# Editing an antibody against a DUF1285 protein

The target is a DUF1285 domain-containing protein from Falsirhodobacter.

Target sequence: MPKTDDAQNAVRGLIRTSGPAPVHLWDPPFCGMIDMRIDREGVWHHEGRPITRPALVQLFSNILKREGEGYVLVTPVEKVGITVEDVPFVVIDAHVAGAGIDLITQVGDRVPLTGLRMAGDVPYAPIRGGMEGRIDRKTFYRLVDLAVEEDGRIGLRTDRFIPIGPAAA

Starting antibody Fv, numbered sequentially along each chain: VH: EVKLVESGGGLVKLGGSLKLSCAASGFTFSDYVMSWVRQTPEKRLELVAAINPDGGTTYYPDTVKGLFTISRDNAKNTLYLQMSRLKSEDTALYYCTRVIVDYDFLTAIDYWGQGTSVTVSS VL: DIVLTQSTSSLSASLGDRVTITCRASQDVLGTLSWYQQRPDGTVKLLIYYTDDLASGVPSRFSGSGSGTDYSLTITNLEQEDIATYFCQQGLGKKLFTFGGGTKLEIK

Folding the sequences together gives this model.
Amino acid sequence: MPKTDDAQNAVRGLIRTSGPAPVHLWDPPFCGMIDMRIDREGVWHHEGRPITRPALVQLFSNILKREGEGYVLVTPVEKVGITVEDVPFVVIDAHVAGAGIDLITQVGDRVPLTGLRMAGDVPYAPIRGGMEGRIDRKTFYRLVDLAVEEDGRIGLRTDRFIPIGPAAA
Amino acid sequence: EVKLVESGGGLVKLGGSLKLSCAASGFTFSDYVMSWVRQTPEKRLELVAAINPDGGTTYYPDTVKGLFTISRDNAKNTLYLQMSRLKSEDTALYYCTRVIVDYDFLTAIDYWGQGTSVTVSS
Amino acid sequence: DIVLTQSTSSLSASLGDRVTITCRASQDVLGTLSWYQQRPDGTVKLLIYYTDDLASGVPSRFSGSGSGTDYSLTITNLEQEDIATYFCQQGLGKKLFTFGGGTKLEIK
């Protein structure tokens, strides 16, 4: 399927004018799967090739919706399924923001840290719409450097205590 | 240079049939979604039909579904529109158009032909 | 179906003027709103992809803006060659895309 250079320019306007779309308000017909995939590192692929333009990735992430065990891109008139190998977001940075911590995703989301789910040694955090992000290794170590001990546990203090694990003996 | 040249328009009686053709050049025809867009005498533009690059999938609005058939011959770089049971509201200027489809999801029309006129008379 | 409304069907302006043509969608089209110029001889060309990206060869005096349901085409330093009818079109999804009713621009 050919793409024009103008398609790359065209999605610029979508990014500037809206964040995540109100995908929960739309219940269009399912129109099948397309060959689009988010890999374990959070890289979006179409027809086996990485989508390297951040603006295009941001556009597609803004219409992404979790439905049951799967993921769809949704408009008011159609939805199409895509493949997500793990979770759709990767947290690539974090910043102290007042009393809280903001997470930055590979697609440019900036959201408050509200919790952690540890799957073995792999940290996941809620991002939006019931979807999670995997916190990359360097960002997680930086978060651990901010951790405090409370009641025998190591965790991050925001407006609440977000535990990481038990305090070392 | 992309060129789209329509032909086959003319005057046709109510209930009649007509086949439009569009000769394409200047690009790899078999790589593109193609469509027909018509402009009514009131100057409104409306999609009439679209067809996938391989010809295997077609799209029609309800107003012409079952009456018009879009097809393509990729060996001849030619797009077709077969129109049947023509009504007065089918009187229009019919444009051949090249559609860009990005990531199976986003569409725009990047080239239009000159149009071929169809007049349906009683 | 997504309905596009261009509330002004005809517009007169003077050479050198700045004009703005609007397009409203019945639903959020997520910035997939494109603009076309139809000259009096019936030739049609793409002006602007998806809200604000100029197509190749289009003069910089054309610009687009908008979000959600509300979009605009702006022409500055109006020239004689800009006499045309301008149409918006939504391109969200690959099925059955739609057009606005058009705005005819005339030079006084």

All structures and effects on binding here are computer predictions, not measurements.

## Heavy Y103G/I109V

Both edits fall in CDR-H3. Heavy Tyr103 rests against target Met36, His46, Ile51, Leu56 and Phe60, while heavy Ile109 has no lasting contact. The variant is expected to be a weaker binder than the starting design, which remains the template, meaning the best design so far.

The variant cannot be placed reliably on the target. Losing the ring plausibly leaves a hydrophobic patch uncovered in this template, though the valine may contribute.

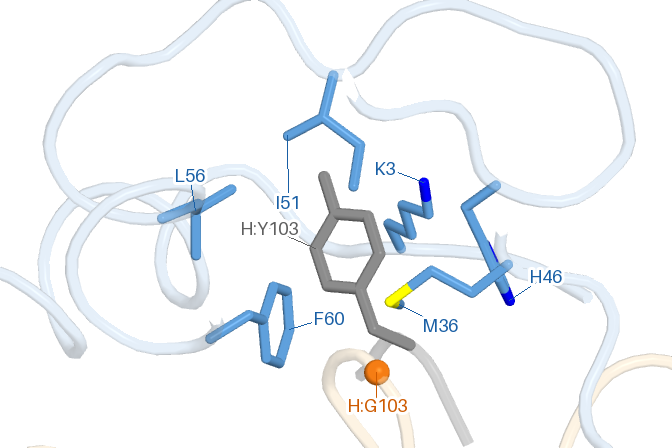
Heavy Y103G overlaid on the template's pose, with the old side chain gray, the new one orange and target residues, including Met36, His46 and Phe60, blue. The close-ups each come from a single predicted structure, whose polar contacts are dashed; only those that persist from model to model count as bonds in the text.

## Heavy Y103G and light D52S

The same glycine now comes with an edit to light Asp52 in CDR-L2, which forms a salt bridge with target Arg16. Again the prediction is a weaker binder, and the template stays. No dependable pose emerges, so the effects of removing the ring and the charge cannot be separated.

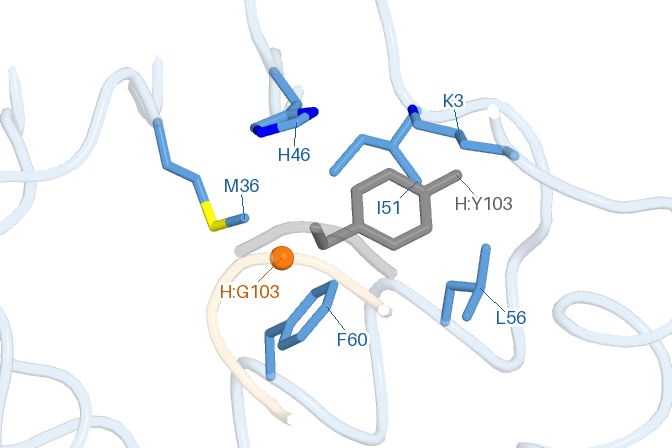
Heavy Y103G overlaid on the template's pose, near target Met36, Ile51 and Leu56.

## Heavy Y103G and light D52S/K94R

This variant repeats that pair and also changes light Lys94 in CDR-L3, which has a backbone hydrogen bond with target Glu78. It too is expected to bind more weakly than the template. Its placement is uncertain, and arginine, though it keeps the positive charge, apparently cannot offset the other edits here.

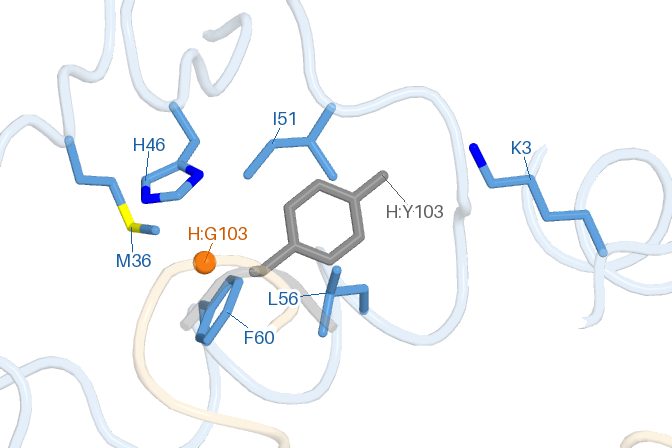
Heavy Y103G with target His46, Leu56 and Phe60.

## Heavy F105Y and light D28F

Heavy Phe105 in CDR-H3 nestles among target Ile63, Leu73, Thr75 and Val80. Light Asp28 in CDR-L1 only grazes target Trp26 and Pro76. A weaker binder is expected, and neither edit is kept.

There is no trustworthy pose to inspect. Tyrosine's hydroxyl may be costly to bury in a mostly nonpolar pocket, but the bulky light-chain replacement could also matter.

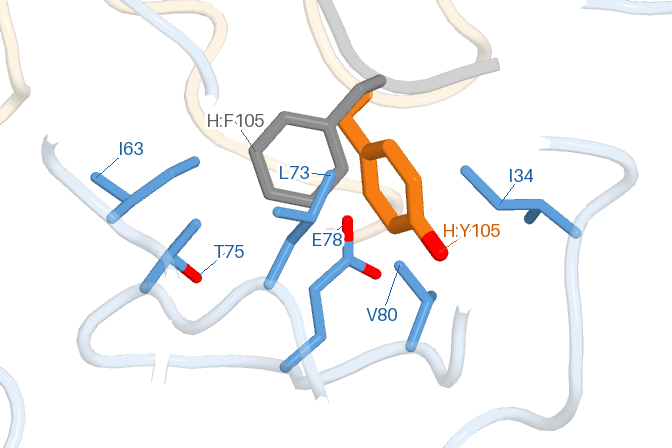
Heavy F105Y overlaid on the template's pose, among target Ile63, Leu73, Thr75 and Val80.

## Heavy Y32L/D104Q and light Y50D

Heavy Tyr32 in CDR-H1 has no consistent partner. Heavy Asp104 lies against target Ile34 and hydrogen-bonds to target His46, close to the like charge of target Glu47. Light Tyr50 in CDR-L2 brushes target Val11. Together the edits are predicted to give a weaker binder, so the template holds.

The binding geometry is unresolved. Glutamine should relieve the repulsion, but a disturbed hydrogen bond or the loss of either tyrosine could outweigh that relief.

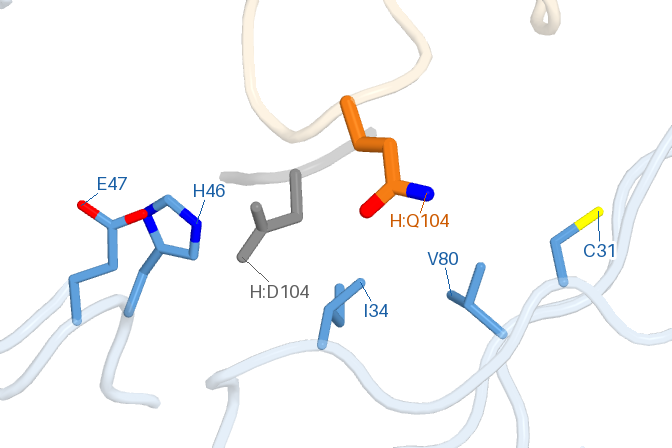
Heavy D104Q beside target Ile34, His46 and Glu47.

## Heavy D110Q and light L30M

Heavy Asp110 in CDR-H3 makes no stable contact, while light Leu30 in CDR-L1 leans on target Ile63. This variant is expected to be a comparable binder and is not carried forward.

Heavy Gln110 still has no partner. Light Met30 reaches target Ala21, Leu59 and Asn62 as well as Ile63, and light Asp28 gains a hydrogen bond to target Ser18. The extra contacts bring no clear benefit, perhaps because holding a flexible methionine still has its own cost.

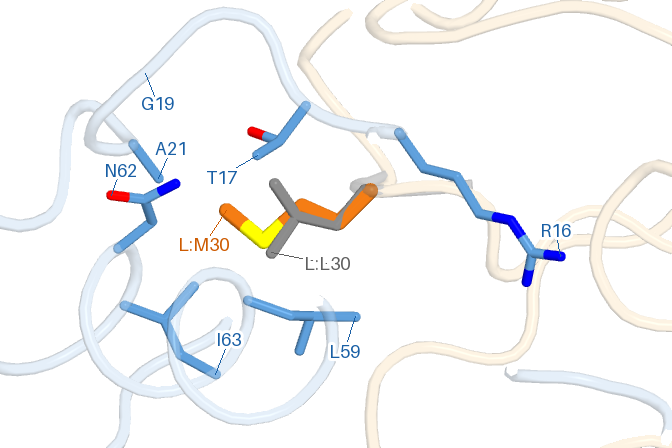
Light L30M, with the old binder overlaid on the new pose, near target Ala21, Leu59, Asn62 and Ile63.

## Heavy F105Y and light D28I

Tyrosine again replaces heavy Phe105 in the pocket around target Leu73, while isoleucine replaces light Asp28 at the edge of target Trp26 and Pro76. The result is expected to be a weaker binder, leaving the template unchanged.

No convincing pose is found. The shared tyrosine makes the hydroxyl a reasonable suspect, although both variants carrying it also lose light Asp28.

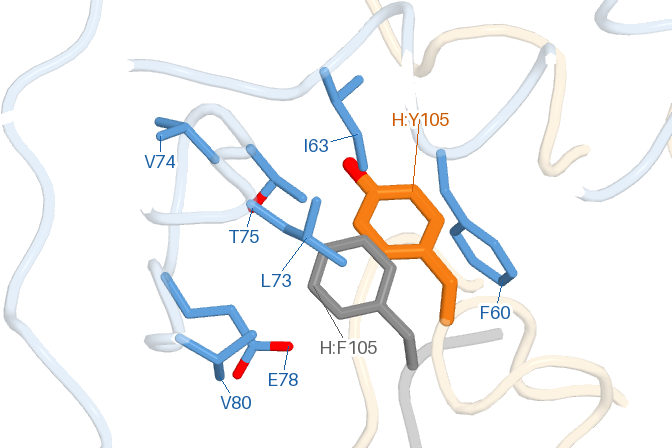
Heavy F105Y overlaid on the template's pose, near target Phe60, Ile63, Leu73 and Thr75.

## Heavy A108R and light T32V

Neither heavy Ala108 in CDR-H3 nor light Thr32 in CDR-L1 touches the target consistently. With both replaced, the antibody is expected to be a far stronger binder, and it becomes the template.

The new side chains make only glancing contact, heavy Arg108 with target Ala10 and light Val32 with target Leu14. The pose moves, however. Heavy Phe105 trades target Val80 for Ile34 and Phe60, heavy Tyr103 picks up target Ala7, and light Lys94 loses its hydrogen bond to target Glu78. The benefit may come from this reseating, and neither edit can be credited alone.

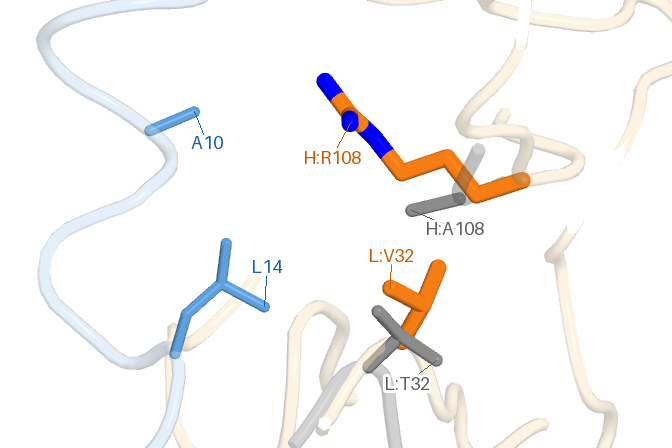
Light T32V and heavy A108R with target Ala10 and Leu14.

## Heavy Y103G and light L30I/K94R

In the new template, heavy Tyr103 covers target Ala7, Met36, His46, Ile51, Leu56 and Phe60. Light Leu30 meets target Ile63 and Thr75, and light Lys94 just reaches target Glu78. The variant is expected to be a stronger binder, and all three edits carry forward.

Heavy Gly103 only skims the surface, but the pose shifts again. Heavy Asp102 settles against target Leu56, and heavy Leu106 against target Leu59 and Phe60. Light Ile30 contacts target Trp26 and Ile63, light Arg94 lightly touches target Cys31, Ile34 and Glu78, and light Tyr50 leaves target Ala10, Val11 and Leu14.

Neighbors in CDR-H3 seem to take over part of the ring's job. The earlier glycine variants lacked heavy Arg108, light Val32 and light Ile30, so this arrangement may depend on some of them.

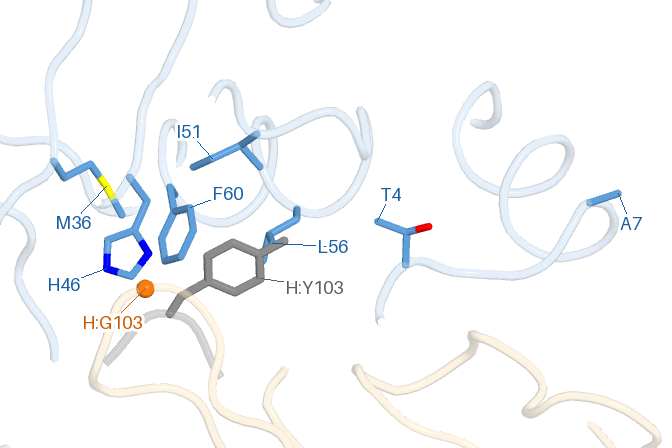
Heavy Y103G with target Ala7, Met36, His46, Leu56 and Phe60.

## Light D52S/K95L

Light Asp52 now holds target Arg12 through a salt bridge and a backbone hydrogen bond. Light Lys95 in CDR-L3 has no regular contact. The prediction is a stronger binder, which becomes the template.

Light Ser52 keeps only a faint contact with target Arg12, and light Leu95 finds no partner. Elsewhere, heavy Asp102 gains a salt bridge to target Arg53. That may repay the lost bridge, but the local contacts do not explain the gain.

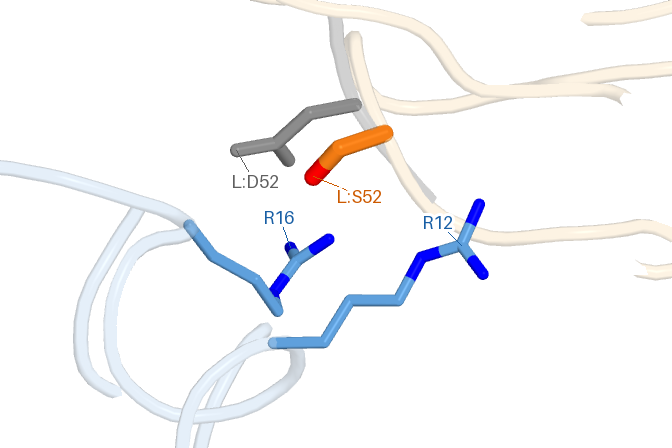
Light D52S beside target Arg12 and Arg16.

## Heavy G103Y/D104G and light R94L

Heavy Gly103 sits loosely by target Ile34, Met36, His46 and Phe60, while heavy Asp104 still contacts target Ile34 and hydrogen-bonds to target His46. Light Arg94 now lies along target Glu78, with a salt bridge and a backbone hydrogen bond. This variant is expected to be a far weaker binder and is dropped.

The restored tyrosine regains its starting contacts, but heavy Gly104 loses the hydrogen bond and light Leu94 keeps only the backbone one. As the pose moves, light Leu96 meets target Val77, heavy Asp102 loses target Arg53 and Leu56, and heavy Leu106 loses target Leu59. The ring apparently cannot make up for these combined losses.

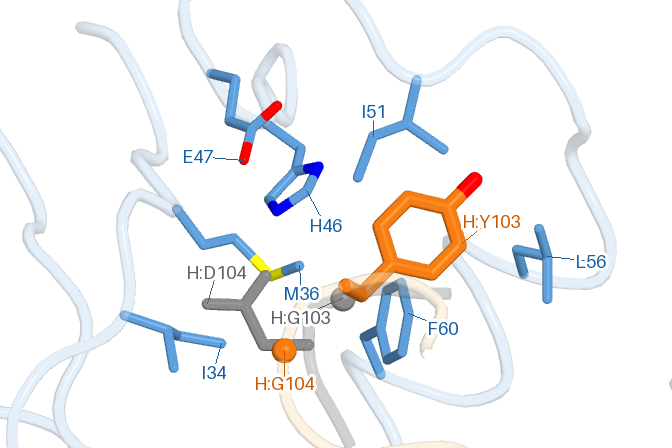
Heavy G103Y/D104G with target Ile34, Met36, His46, Glu47 and Phe60.

## Heavy G103P and light L54Y/R94K

These edits replace the loosely engaged heavy Gly103, light Leu54 in CDR-L2, which grazes target Arg12, and light Arg94, the partner of target Glu78. A much weaker binder is predicted, so the template stays.

Heavy Pro103 fits against target Met36, His46 and Phe60, yet heavy Asp102 loses target Leu56 and heavy Leu106 loses target Leu59. Light Tyr54 makes no lasting contact, and light Lys94 scarcely reaches target Glu78. Proline may constrain the loop, and positive charge alone may not substitute for arginine's reach and shape.

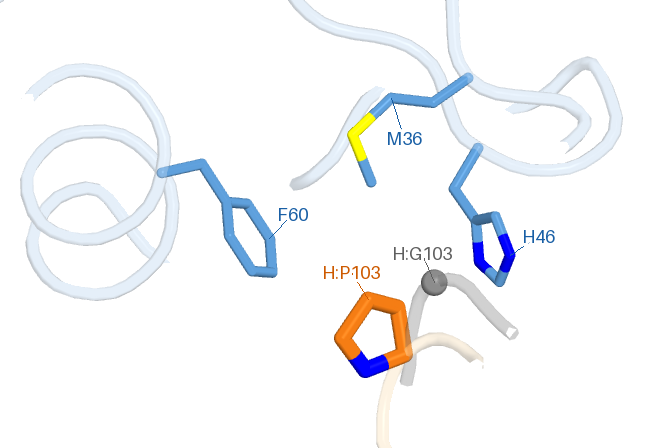
Heavy G103P with target Met36, His46 and Phe60.

## Heavy V33T/I100E

Heavy Val33 in CDR-H1 and heavy Ile100 in CDR-H3 both lack a persistent target contact. The variant is expected to bind about as well as the template, which is retained. Neither new side chain engages the target, which probably explains why the added polarity matters little.

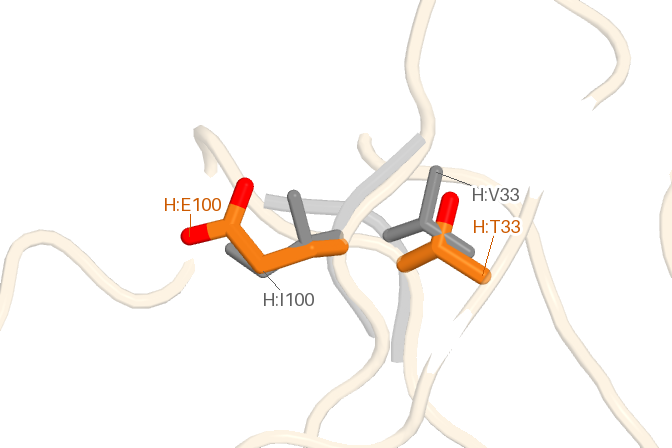
Heavy V33T/I100E, with no target residue close enough to draw.

## Heavy L106I and light Y50W

Heavy Leu106 presses against target Leu59 and Phe60, and light Tyr50 now sits on target Leu56 and Leu59. Replacing both is expected to give a far weaker binder, and neither edit is kept.

Heavy Ile106 retains the same partners. Light Trp50 adds target Arg53 and Ala55, and light Tyr49 gains a hydrogen bond to that arginine. However, heavy Asp102 loses its bridge to target Arg53, and light Arg94 fits less closely against target Glu78. The larger ring may divert target Arg53, though isoleucine's different branching could also hurt.

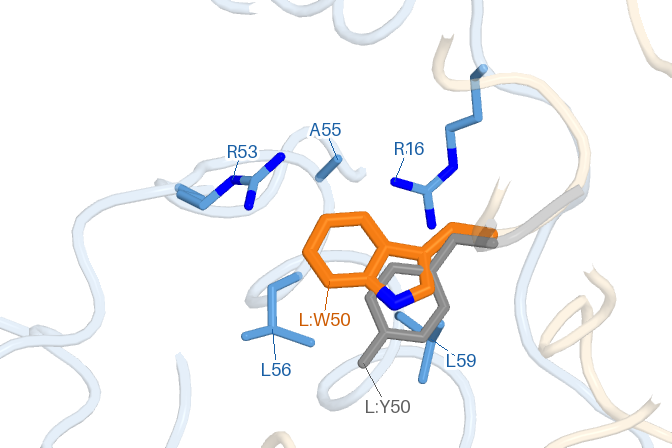
Light Y50W with target Arg53, Ala55, Leu56 and Leu59.

## Heavy Y103G/A108R and light L30I/T32V/D52S/K94R/K95L

The best design overall carries these edits. It is expected to be a far stronger binder than the start, and its interface is predicted with confidence.

Final sequence: VH: EVKLVESGGGLVKLGGSLKLSCAASGFTFSDYVMSWVRQTPEKRLELVAAINPDGGTTYYPDTVKGLFTISRDNAKNTLYLQMSRLKSEDTALYYCTRVIVDGDFLTRIDYWGQGTSVTVSS VL: DIVLTQSTSSLSASLGDRVTITCRASQDVIGVLSWYQQRPDGTVKLLIYYTSDLASGVPSRFSGSGSGTDYSLTITNLEQEDIATYFCQQGLGRLLFTFGGGTKLEIK

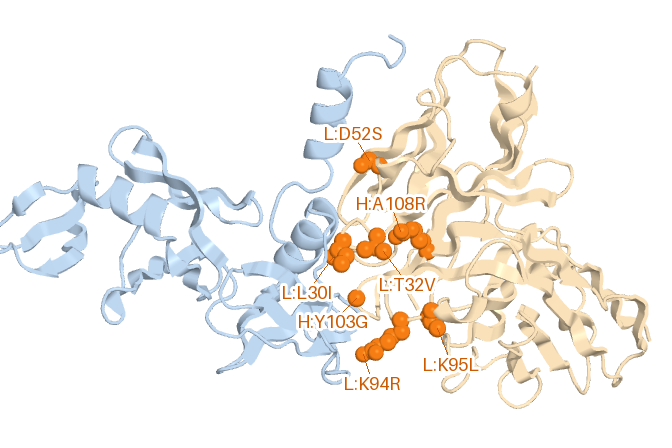
The final complex, with the target pale blue, the binder pale orange and side chains that differ from the start as orange spheres.

## What this target wants from a binder

The predictions favor a hydrophobic center: heavy Phe105 among target Ile34, Phe60, Ile63, Leu73 and Thr75, with heavy Leu106 and light Tyr50 covering the target helix around Leu59. An aliphatic side chain at light position 30 suits target Ile63. Glycine at heavy position 103 is favored only alongside the other retained edits, where its neighbors can reach that helix.

Around this center, they favor matched polar partners: heavy Asp102 and light Asp53 for target Arg53, heavy Asp104 for target His46, and light Arg94 for target Glu78. The match is imperfect, since heavy Asp104 remains near target Glu47 and heavy Arg108 near target Arg53.

The predictions argue against tyrosine at heavy position 105, proline at heavy position 103, replacing heavy Asp104 or light Arg94, and pairing heavy L106I with light Y50W, although each warning comes from combined edits. Above all, they discourage local gains in contact that pull heavy Asp102 or Leu106 away from their partners.